The target is a bacterial type-4 uracil-DNA glycosylase.

Target sequence: MDELERLASQKPQALSDLSENQVFGEGNPNADLMLIGEGPGQEEDQSGRPFVGRAGQLLDKIISSVGITRDDIYITNIVKFRPPKNRNPKPAEIAASTPVLMEQINLIQPQVIATLGNVPTRYFLQTLDGITKTHGKWYSWNQIPIFPLFHPAYLLRNPSRDQGGPKWQMWEDMKALKKHLDTLGPKSLEDAL

Starting minibinder sequence: MSEDKKELDNDDKFTEEEYEELKKAMEELEKLIEKAKKEGNKKKQKKYQKQDEFYEFLMFLNQ

Folding the sequences together gives this model.
Amino acid sequence: MDELERLASQKPQALSDLSENQVFGEGNPNADLMLIGEGPGQEEDQSGRPFVGRAGQLLDKIISSVGITRDDIYITNIVKFRPPKNRNPKPAEIAASTPVLMEQINLIQPQVIATLGNVPTRYFLQTLDGITKTHGKWYSWNQIPIFPLFHPAYLLRNPSRDQGGPKWQMWEDMKALKKHLDTLGPKSLEDAL
Amino acid sequence: MSEDKKELDNDDKFTEEEYEELKKAMEELEKLIEKAKKEGNKKKQKKYQKQDEFYEFLMFLNQ
């Protein structure tokens, strides 16, 4: 925890165009599951917490539907500072955010990373493929399973309740993610004891 | 602007009409599940049960 707090104080100069308010991440520093989104929106910027706006509130309900709470996981974003007017982070801003993100992953040592939306998915998979092609499939990054998910904001913009629609696909994906998490043992023998 | 970050209309909550439509659909599914059980039609039973479970998820999201 102290090392995560030390990382939380850093803002590289390459991020100077972004908000001064940091949204570092929160949750269990020993989580098996990390959820990684793109970056903060308005409510996140104002509160300093990730995923607290309307999309974040839907995310809370979605993870709760399979028995997961924020206390069980670690939630963060690729970039920790809000871009002006919610624009996509620039490649240089993503690159400047990478050292902190890598240290978060190294300190937490998650057994699974779930990405939320196109930006973090493309970041980890190094692909041009979008979330509609990649969601609900297992990939690997640095020996860590990667499971892309629709961003909850996409579900708000695409509210169809039909079979095969975005909410149906997210429902199936979350059940598959939970099933995988239920197969995991402790990260080390010390965690088991 | 990122698709994930676009300003959102807050229409995630059911209208009163949508809520009643979903409740009625779930009631009809329960009847179809019972009919499929009586007929021994396991394929239809599983199909209707899966749809009913999805509607439960939708109701949960809108609490």

Every structure and effect described here is a computed prediction, and none rests on a binding measurement.

## Trial 1: positions 11, 51 and 57

Q: What happens when the starting binder takes three swaps: aspartate 11 to asparagine, glutamine 51 to leucine and phenylalanine 57 to tryptophan?

A: The result is expected to be a stronger binder and becomes the current lead. In the binder's second helix, Phe57 rested against target Ser65 and Trp171. Tryptophan, larger and able to donate a hydrogen bond, keeps Trp171, bonds to Ser65 and reaches Lys167. In the binder's opening loop, Asp11 only grazed target Leu156, whereas Asn11 makes a backbone hydrogen bond to Arg54. Position 51 stays marginal, and salt bridges to target Lys167 and Arg161 are lost elsewhere. Tryptophan is a plausible contributor, but the three swaps cannot be credited separately.

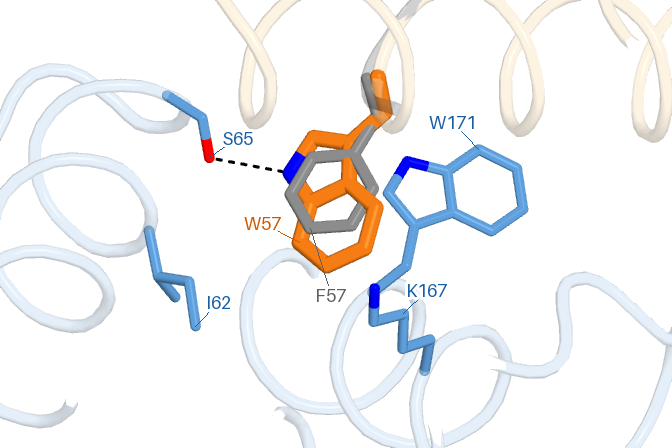
Phenylalanine 57 to tryptophan beside target Ile62, Ser65, Lys167 and Trp171, with the old side chain gray, the new one orange and target residues blue. Each close-up shows one of several predicted models, with close polar atoms joined by dashes; some don't hold up in repeat predictions, and the text doesn't count them.

## Trial 2: positions 5 and 61

Q: How does the binder respond to lysine 5 to threonine together with leucine 61 to aspartate?

A: The predicted effect is strongly negative, and the lead stands. Lys5, in the opening loop, lay against target Gly39 and Asn86. Leu61, in the second helix, nestled among target Leu58, Lys61 and Ile62. The variant cannot be placed reliably on the target, so its contacts are unknown. A short, charged aspartate probably suits that greasy patch poorly, though threonine may share the blame.

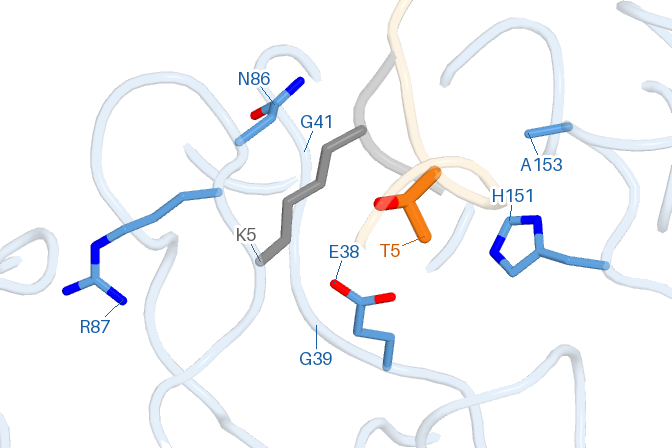
Lysine 5 to threonine, with target residues including Glu38, Gly39 and Asn86.

## Trial 3: positions 50 and 57

Q: What about lysine 50 to asparagine and tryptophan 57 to leucine, both in the binder's second helix?

A: This variant is expected to be a much weaker binder and is dropped. Lys50 laid its long chain against target Trp168 and Trp171 and formed a salt bridge with Glu172. Asparagine lacks both that reach and that charge, while leucine lacks the broad ring and hydrogen bond donor of Trp57. Either loss could matter, and no trustworthy bound arrangement emerges to tell them apart.

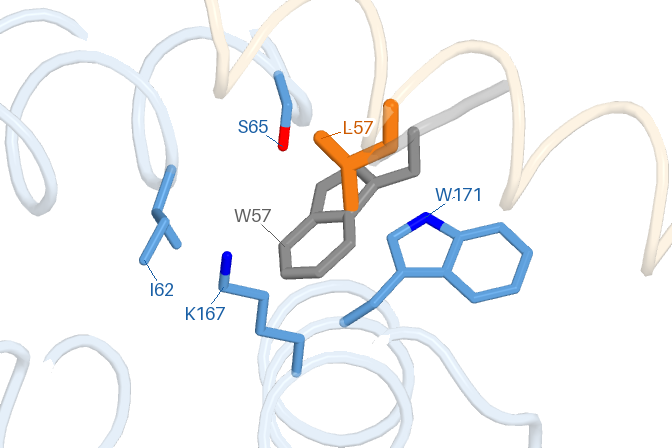
Tryptophan 57 to leucine, with target Ile62, Ser65, Lys167 and Trp171.

## Trial 4: position 60

Q: What does phenylalanine 60 to tyrosine do, near the end of the binder's second helix?

A: The predicted effect is neutral, so the lead is unchanged. Phe60 leaned on target Ser65. Tyrosine keeps that contact and adds a hydrogen bond to Ser64. A new bond need not be a net gain, perhaps because a surface hydroxyl gives up bonds to water in making it.

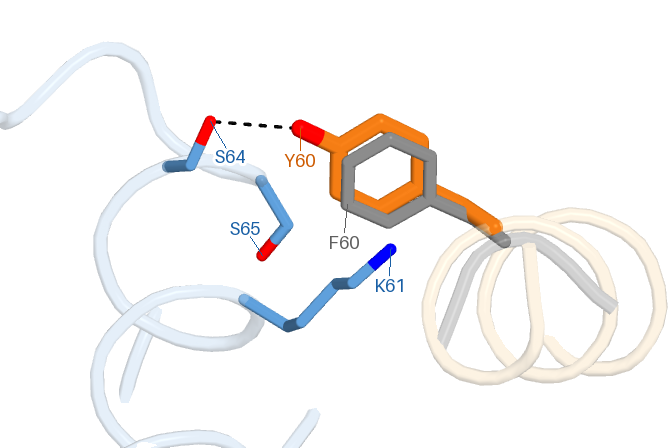
Phenylalanine 60 to tyrosine, with target Lys61, Ser64 and Ser65.

## Trial 5: positions 3 and 60

Q: And if phenylalanine 60 to tyrosine is paired with glutamate 3 to aspartate?

A: The binder is expected to be about as strong as the lead, and neither swap is kept. Loop residue 3 bonds to target Arg157 through the backbone both before and after, which may be why a shorter side chain matters little. Tyr60 again bonds to target Ser64 and here also touches Lys61.

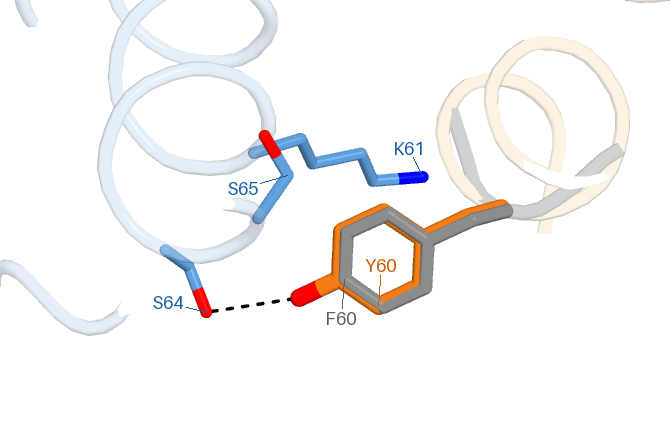
Phenylalanine 60 to tyrosine in the paired variant, beside target Lys61, Ser64 and Ser65.

## Trial 6: position 22

Q: What follows from leucine 22 to valine in the binder's first helix?

A: Predicted binding hardly moves, and the lead stays. Leu22 only brushed target Arg161, while Val22 settles against it. This position seems peripheral enough for either hydrophobic side chain to serve.

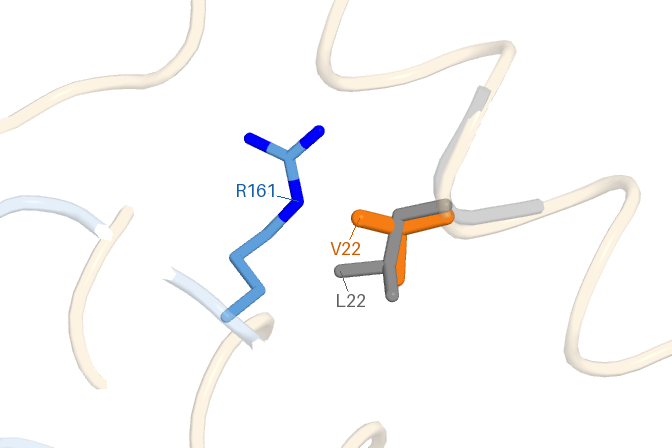
Leucine 22 to valine, with target Arg161.

## Trial 7: position 13

Q: How does lysine 13 to phenylalanine fare in the binder's opening loop?

A: The predicted effect is positive, and this design becomes the current lead. Lys13 had no lasting contact with the target. Phe13 lies against target Gln57, Leu58, Lys61 and Leu156, where the leucines and the carbon stretches of the polar side chains offer a surface suited to a ring. The binder shifts, bringing its Trp57 against target Met170, while its Ser2 loses a hydrogen bond to Glu38 and its Leu8 leaves Leu156. The new hydrophobic burial apparently outweighs those losses.

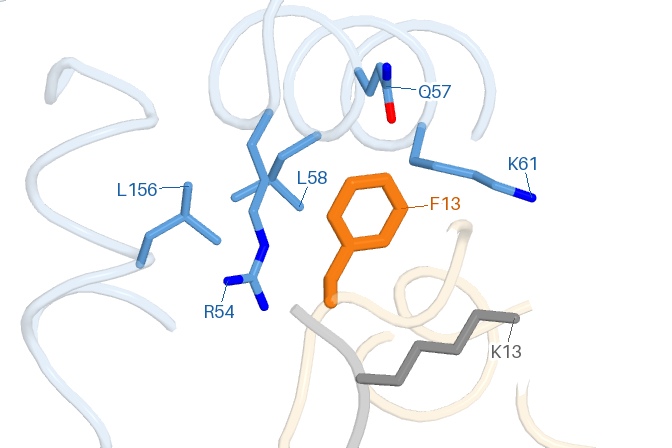
Lysine 13 to phenylalanine, with target Arg54, Gln57, Leu58, Lys61 and Leu156.

## Trial 8: position 61

Q: What is the effect of leucine 61 to valine in the binder?

A: The variant is expected to be a weaker binder and is set aside. Valine touches the same target residues, Leu58, Lys61 and Ile62, and the binder shifts and gains hydrogen bonds near its amino terminus. The contacts alone therefore do not explain the decline. Valine is shorter and less favorable in helices, so it may fit the site less snugly.

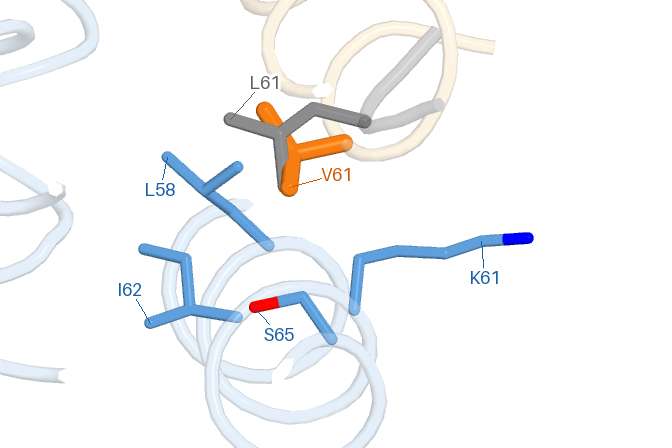
Leucine 61 to valine, with target Leu58, Lys61, Ile62 and Ser65.

## Trial 9: positions 13 and 58

Q: Suppose the binder takes phenylalanine 13 to glutamine and leucine 58 to glutamine. What then?

A: The predicted effect is negative and large, so the lead holds. Gln13 makes no steady contact with the patch the ring covered. In the second helix, binder Leu58 lay against target Arg161 and Lys167; glutamine stays on Arg161 and bonds to its backbone, but loses Lys167. The binder shifts, and its Trp57 leaves target Met170. Both swaps trade hydrophobic surface for an amide, a likely cost whose shares cannot be separated.

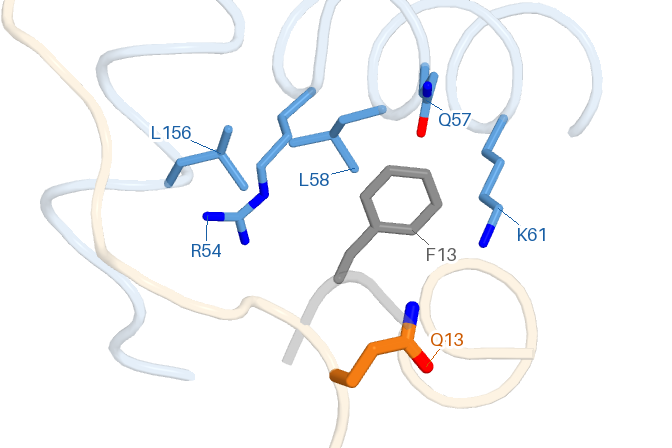
Phenylalanine 13 to glutamine, with target Arg54, Gln57, Leu58, Lys61 and Leu156.

## Trial 10: positions 13, 18 and 47

Q: What comes of phenylalanine 13 to leucine, glutamate 18 to aspartate and lysine 47 to arginine?

A: A weaker binder is expected, and none of the swaps is carried forward. As the binder shifts, Leu13 touches target Arg54 and Leu156 but misses Gln57, Leu58 and Lys61. Position 18, in the first helix, loses a faint contact with target Pro159, and position 47, in the second, has no steady contact either way. The smaller side chain at 13 is the likeliest cause, though it is not isolated.

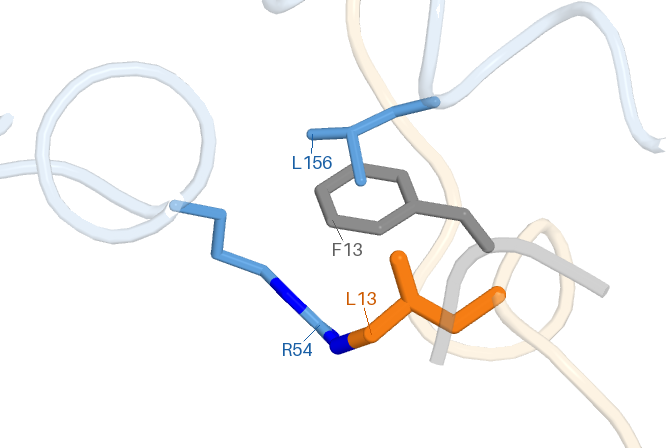
Phenylalanine 13 to leucine near target Arg54 and Leu156, with the old binder overlaid on the new pose.

## Trial 11: positions 9 and 12

Q: How do aspartate 9 to serine and aspartate 12 to glycine affect the binder?

A: Together they have a positive predicted effect, giving a new current lead. Both sit in the opening loop, where position 9 has no steady target contact before or after. Asp12 only skimmed target Arg54, whereas Gly12 makes a backbone hydrogen bond to it. Glycine allows backbone angles that other residues resist, which may help the loop approach. Removing two negative charges could also contribute, so neither swap gets sole credit.

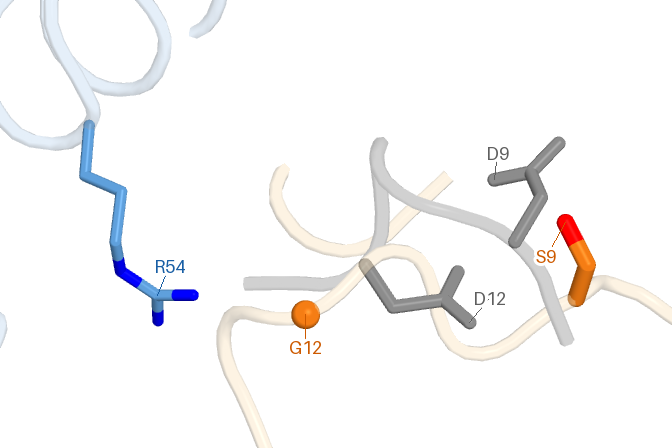
Aspartate 12 to glycine and aspartate 9 to serine, with target Arg54.

## Trial 12: position 61

Q: What does leucine 61 to arginine do to the binder?

A: It is expected to make a far weaker binder, and the lead is retained. Arginine holds none of leucine's contacts with target Leu58, Lys61 and Ile62. Binder Gly12 and Tyr55 also lose their hydrogen bonds to target Arg54 and Arg161, respectively. A long, positive side chain probably cannot settle on a hydrophobic patch bordered by a lysine.

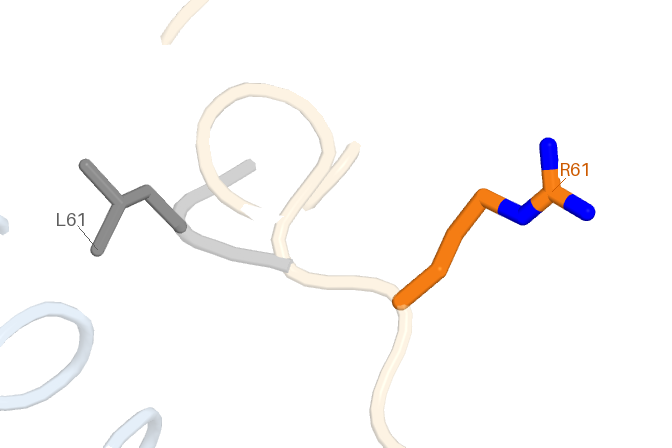
Leucine 61 to arginine, with the old binder overlaid on the new pose and no target residue near enough to draw.

## Trial 13: positions 50 and 57

Q: What if lysine 50 to aspartate is combined with tryptophan 57 to lysine?

A: The predicted effect is sharply negative, and both swaps are discarded. The modelling finds no dependable placement for this binder. Aspartate would put a negative charge where Lys50 paired with target Glu172. Lysine would put a flexible, charged chain where Trp57 lay among target Ile62, Lys167, Met170 and Trp171. Either mismatch could be responsible.

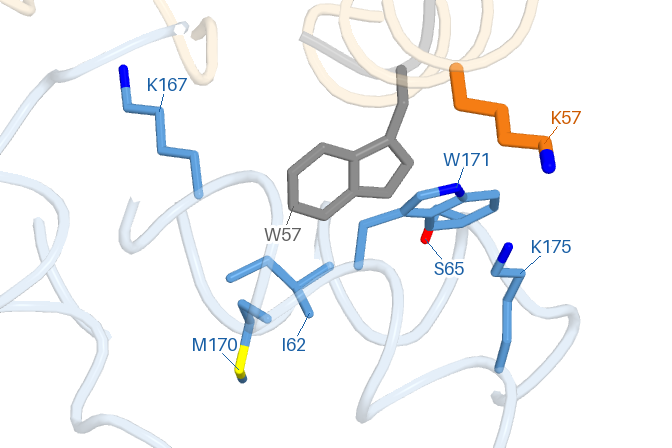
Tryptophan 57 to lysine, with target residues including Ile62, Ser65, Lys167, Met170 and Trp171.

## Trial 14: position 60

Q: How does the binder fare with phenylalanine 60 to glutamine?

A: It is expected to be a weaker binder, so Phe60 stays. The ring rested on target Lys61 and Ser65, while glutamine merely grazes Ser65. Binder Trp57 also loses target Met170. Since tyrosine is tolerated here, the aromatic ring seems to be what counts.

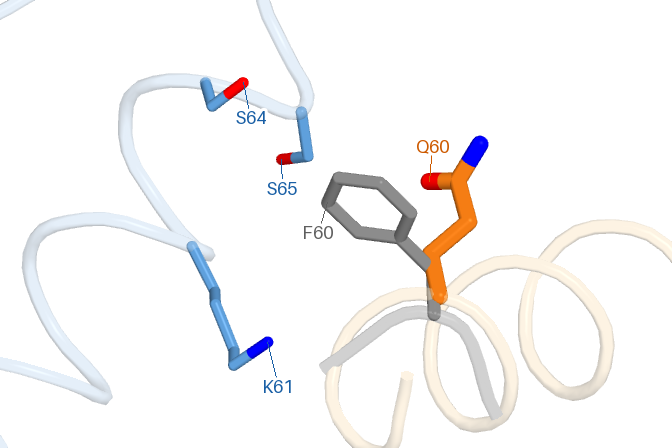
Phenylalanine 60 to glutamine, with target Lys61, Ser64 and Ser65.

## Trial 15: position 61

Q: And leucine 61 to glutamine?

A: Here the predicted effect is heavily negative, leaving the lead in place. Gln61 still touches target Leu58 and Lys61 but no longer Ile62. Its amide probably pays for leaving water without finding a hydrogen bond partner. Valine's milder decline suggests that hydrophobic character matters most here, with shape second.

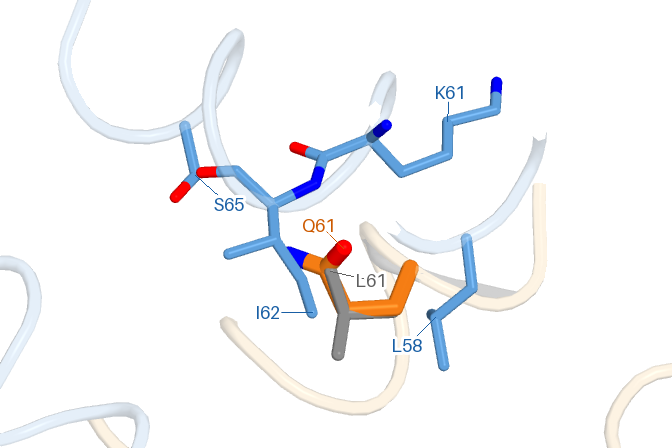
Leucine 61 to glutamine, with target Leu58, Lys61, Ile62 and Ser65.

## Trial 16: positions 18 and 53

Q: What results from glutamate 18 to aspartate with glutamate 53 to valine?

A: The pair is expected to give a weaker binder and is not adopted. Asp18 loses the light touch on target Pro159, while Val53, in the second helix, meets target Trp171 as glutamate did. Elsewhere, binder Gly12 loses its bond to target Arg54, and binder Trp57 loses Met170. The local contacts explain little, though valine may unsettle the helix.

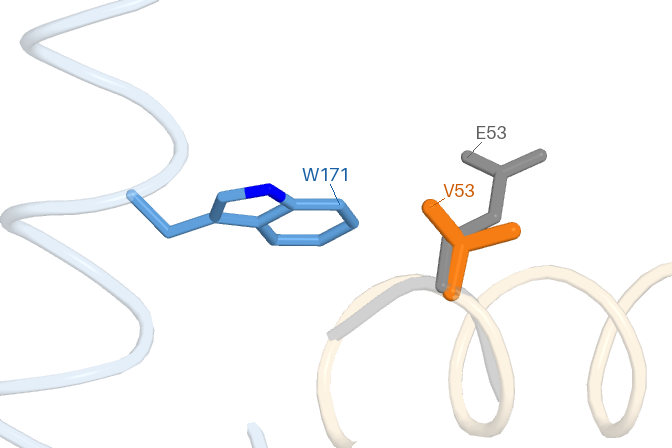
Glutamate 53 to valine, with target Trp171.

## The overall best design

The design from trial 11 is best, and is expected to be a much stronger binder than the start. It carries Ser9, Asn11, Gly12, Phe13, Leu51 and Trp57, and its interface is predicted with confidence.

Final sequence: MSEDKKELSNNGFFTEEEYEELKKAMEELEKLIEKAKKEGNKKKQKKYQKLDEFYEWLMFLNQ

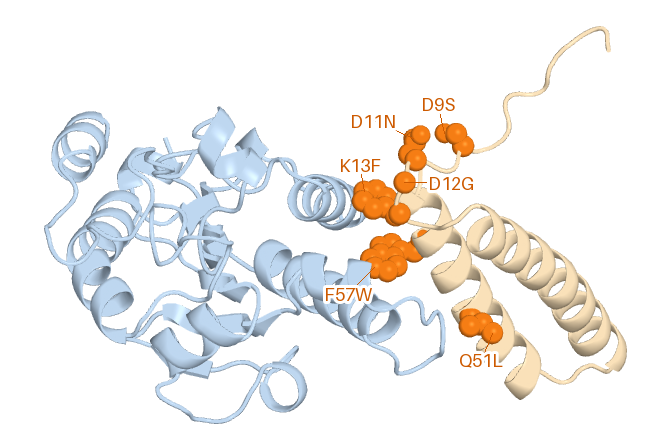
The whole final complex, with the target pale blue, the binder pale orange and side chains that differ from the start as orange spheres.

## What this target wants

The predictions favor a binder helix with large hydrophobic side chains. Leucine at 61 meets target Leu58, Lys61 and Ile62, and an aromatic ring at 60 covers target Lys61 and Ser65. Tryptophan at 57 lies among target Ile62, Lys167, Met170 and Trp171 and bonds to Ser65. Binder Lys50 pairs with target Glu172, and binder Leu58 rests on Arg161 and Lys167, although the swaps at 50, 57 and 58 all came with others. Binder Phe54, never varied, spans target Arg161, Lys167, Trp168 and Trp171.

In the loop, the predictions favor phenylalanine at 13, against target Gln57, Leu58 and Leu156, preceded by a glycine whose backbone bonds to target Arg54.

They disfavor polar, charged or shorter replacements for Leu61, and loss of the ring at 60. Combinations that remove the ring at 13, or both Lys50 and Trp57, also fare poorly. An added hydrogen bond at the edge brings no predicted gain by itself, so keeping the hydrophobic patches covered comes first.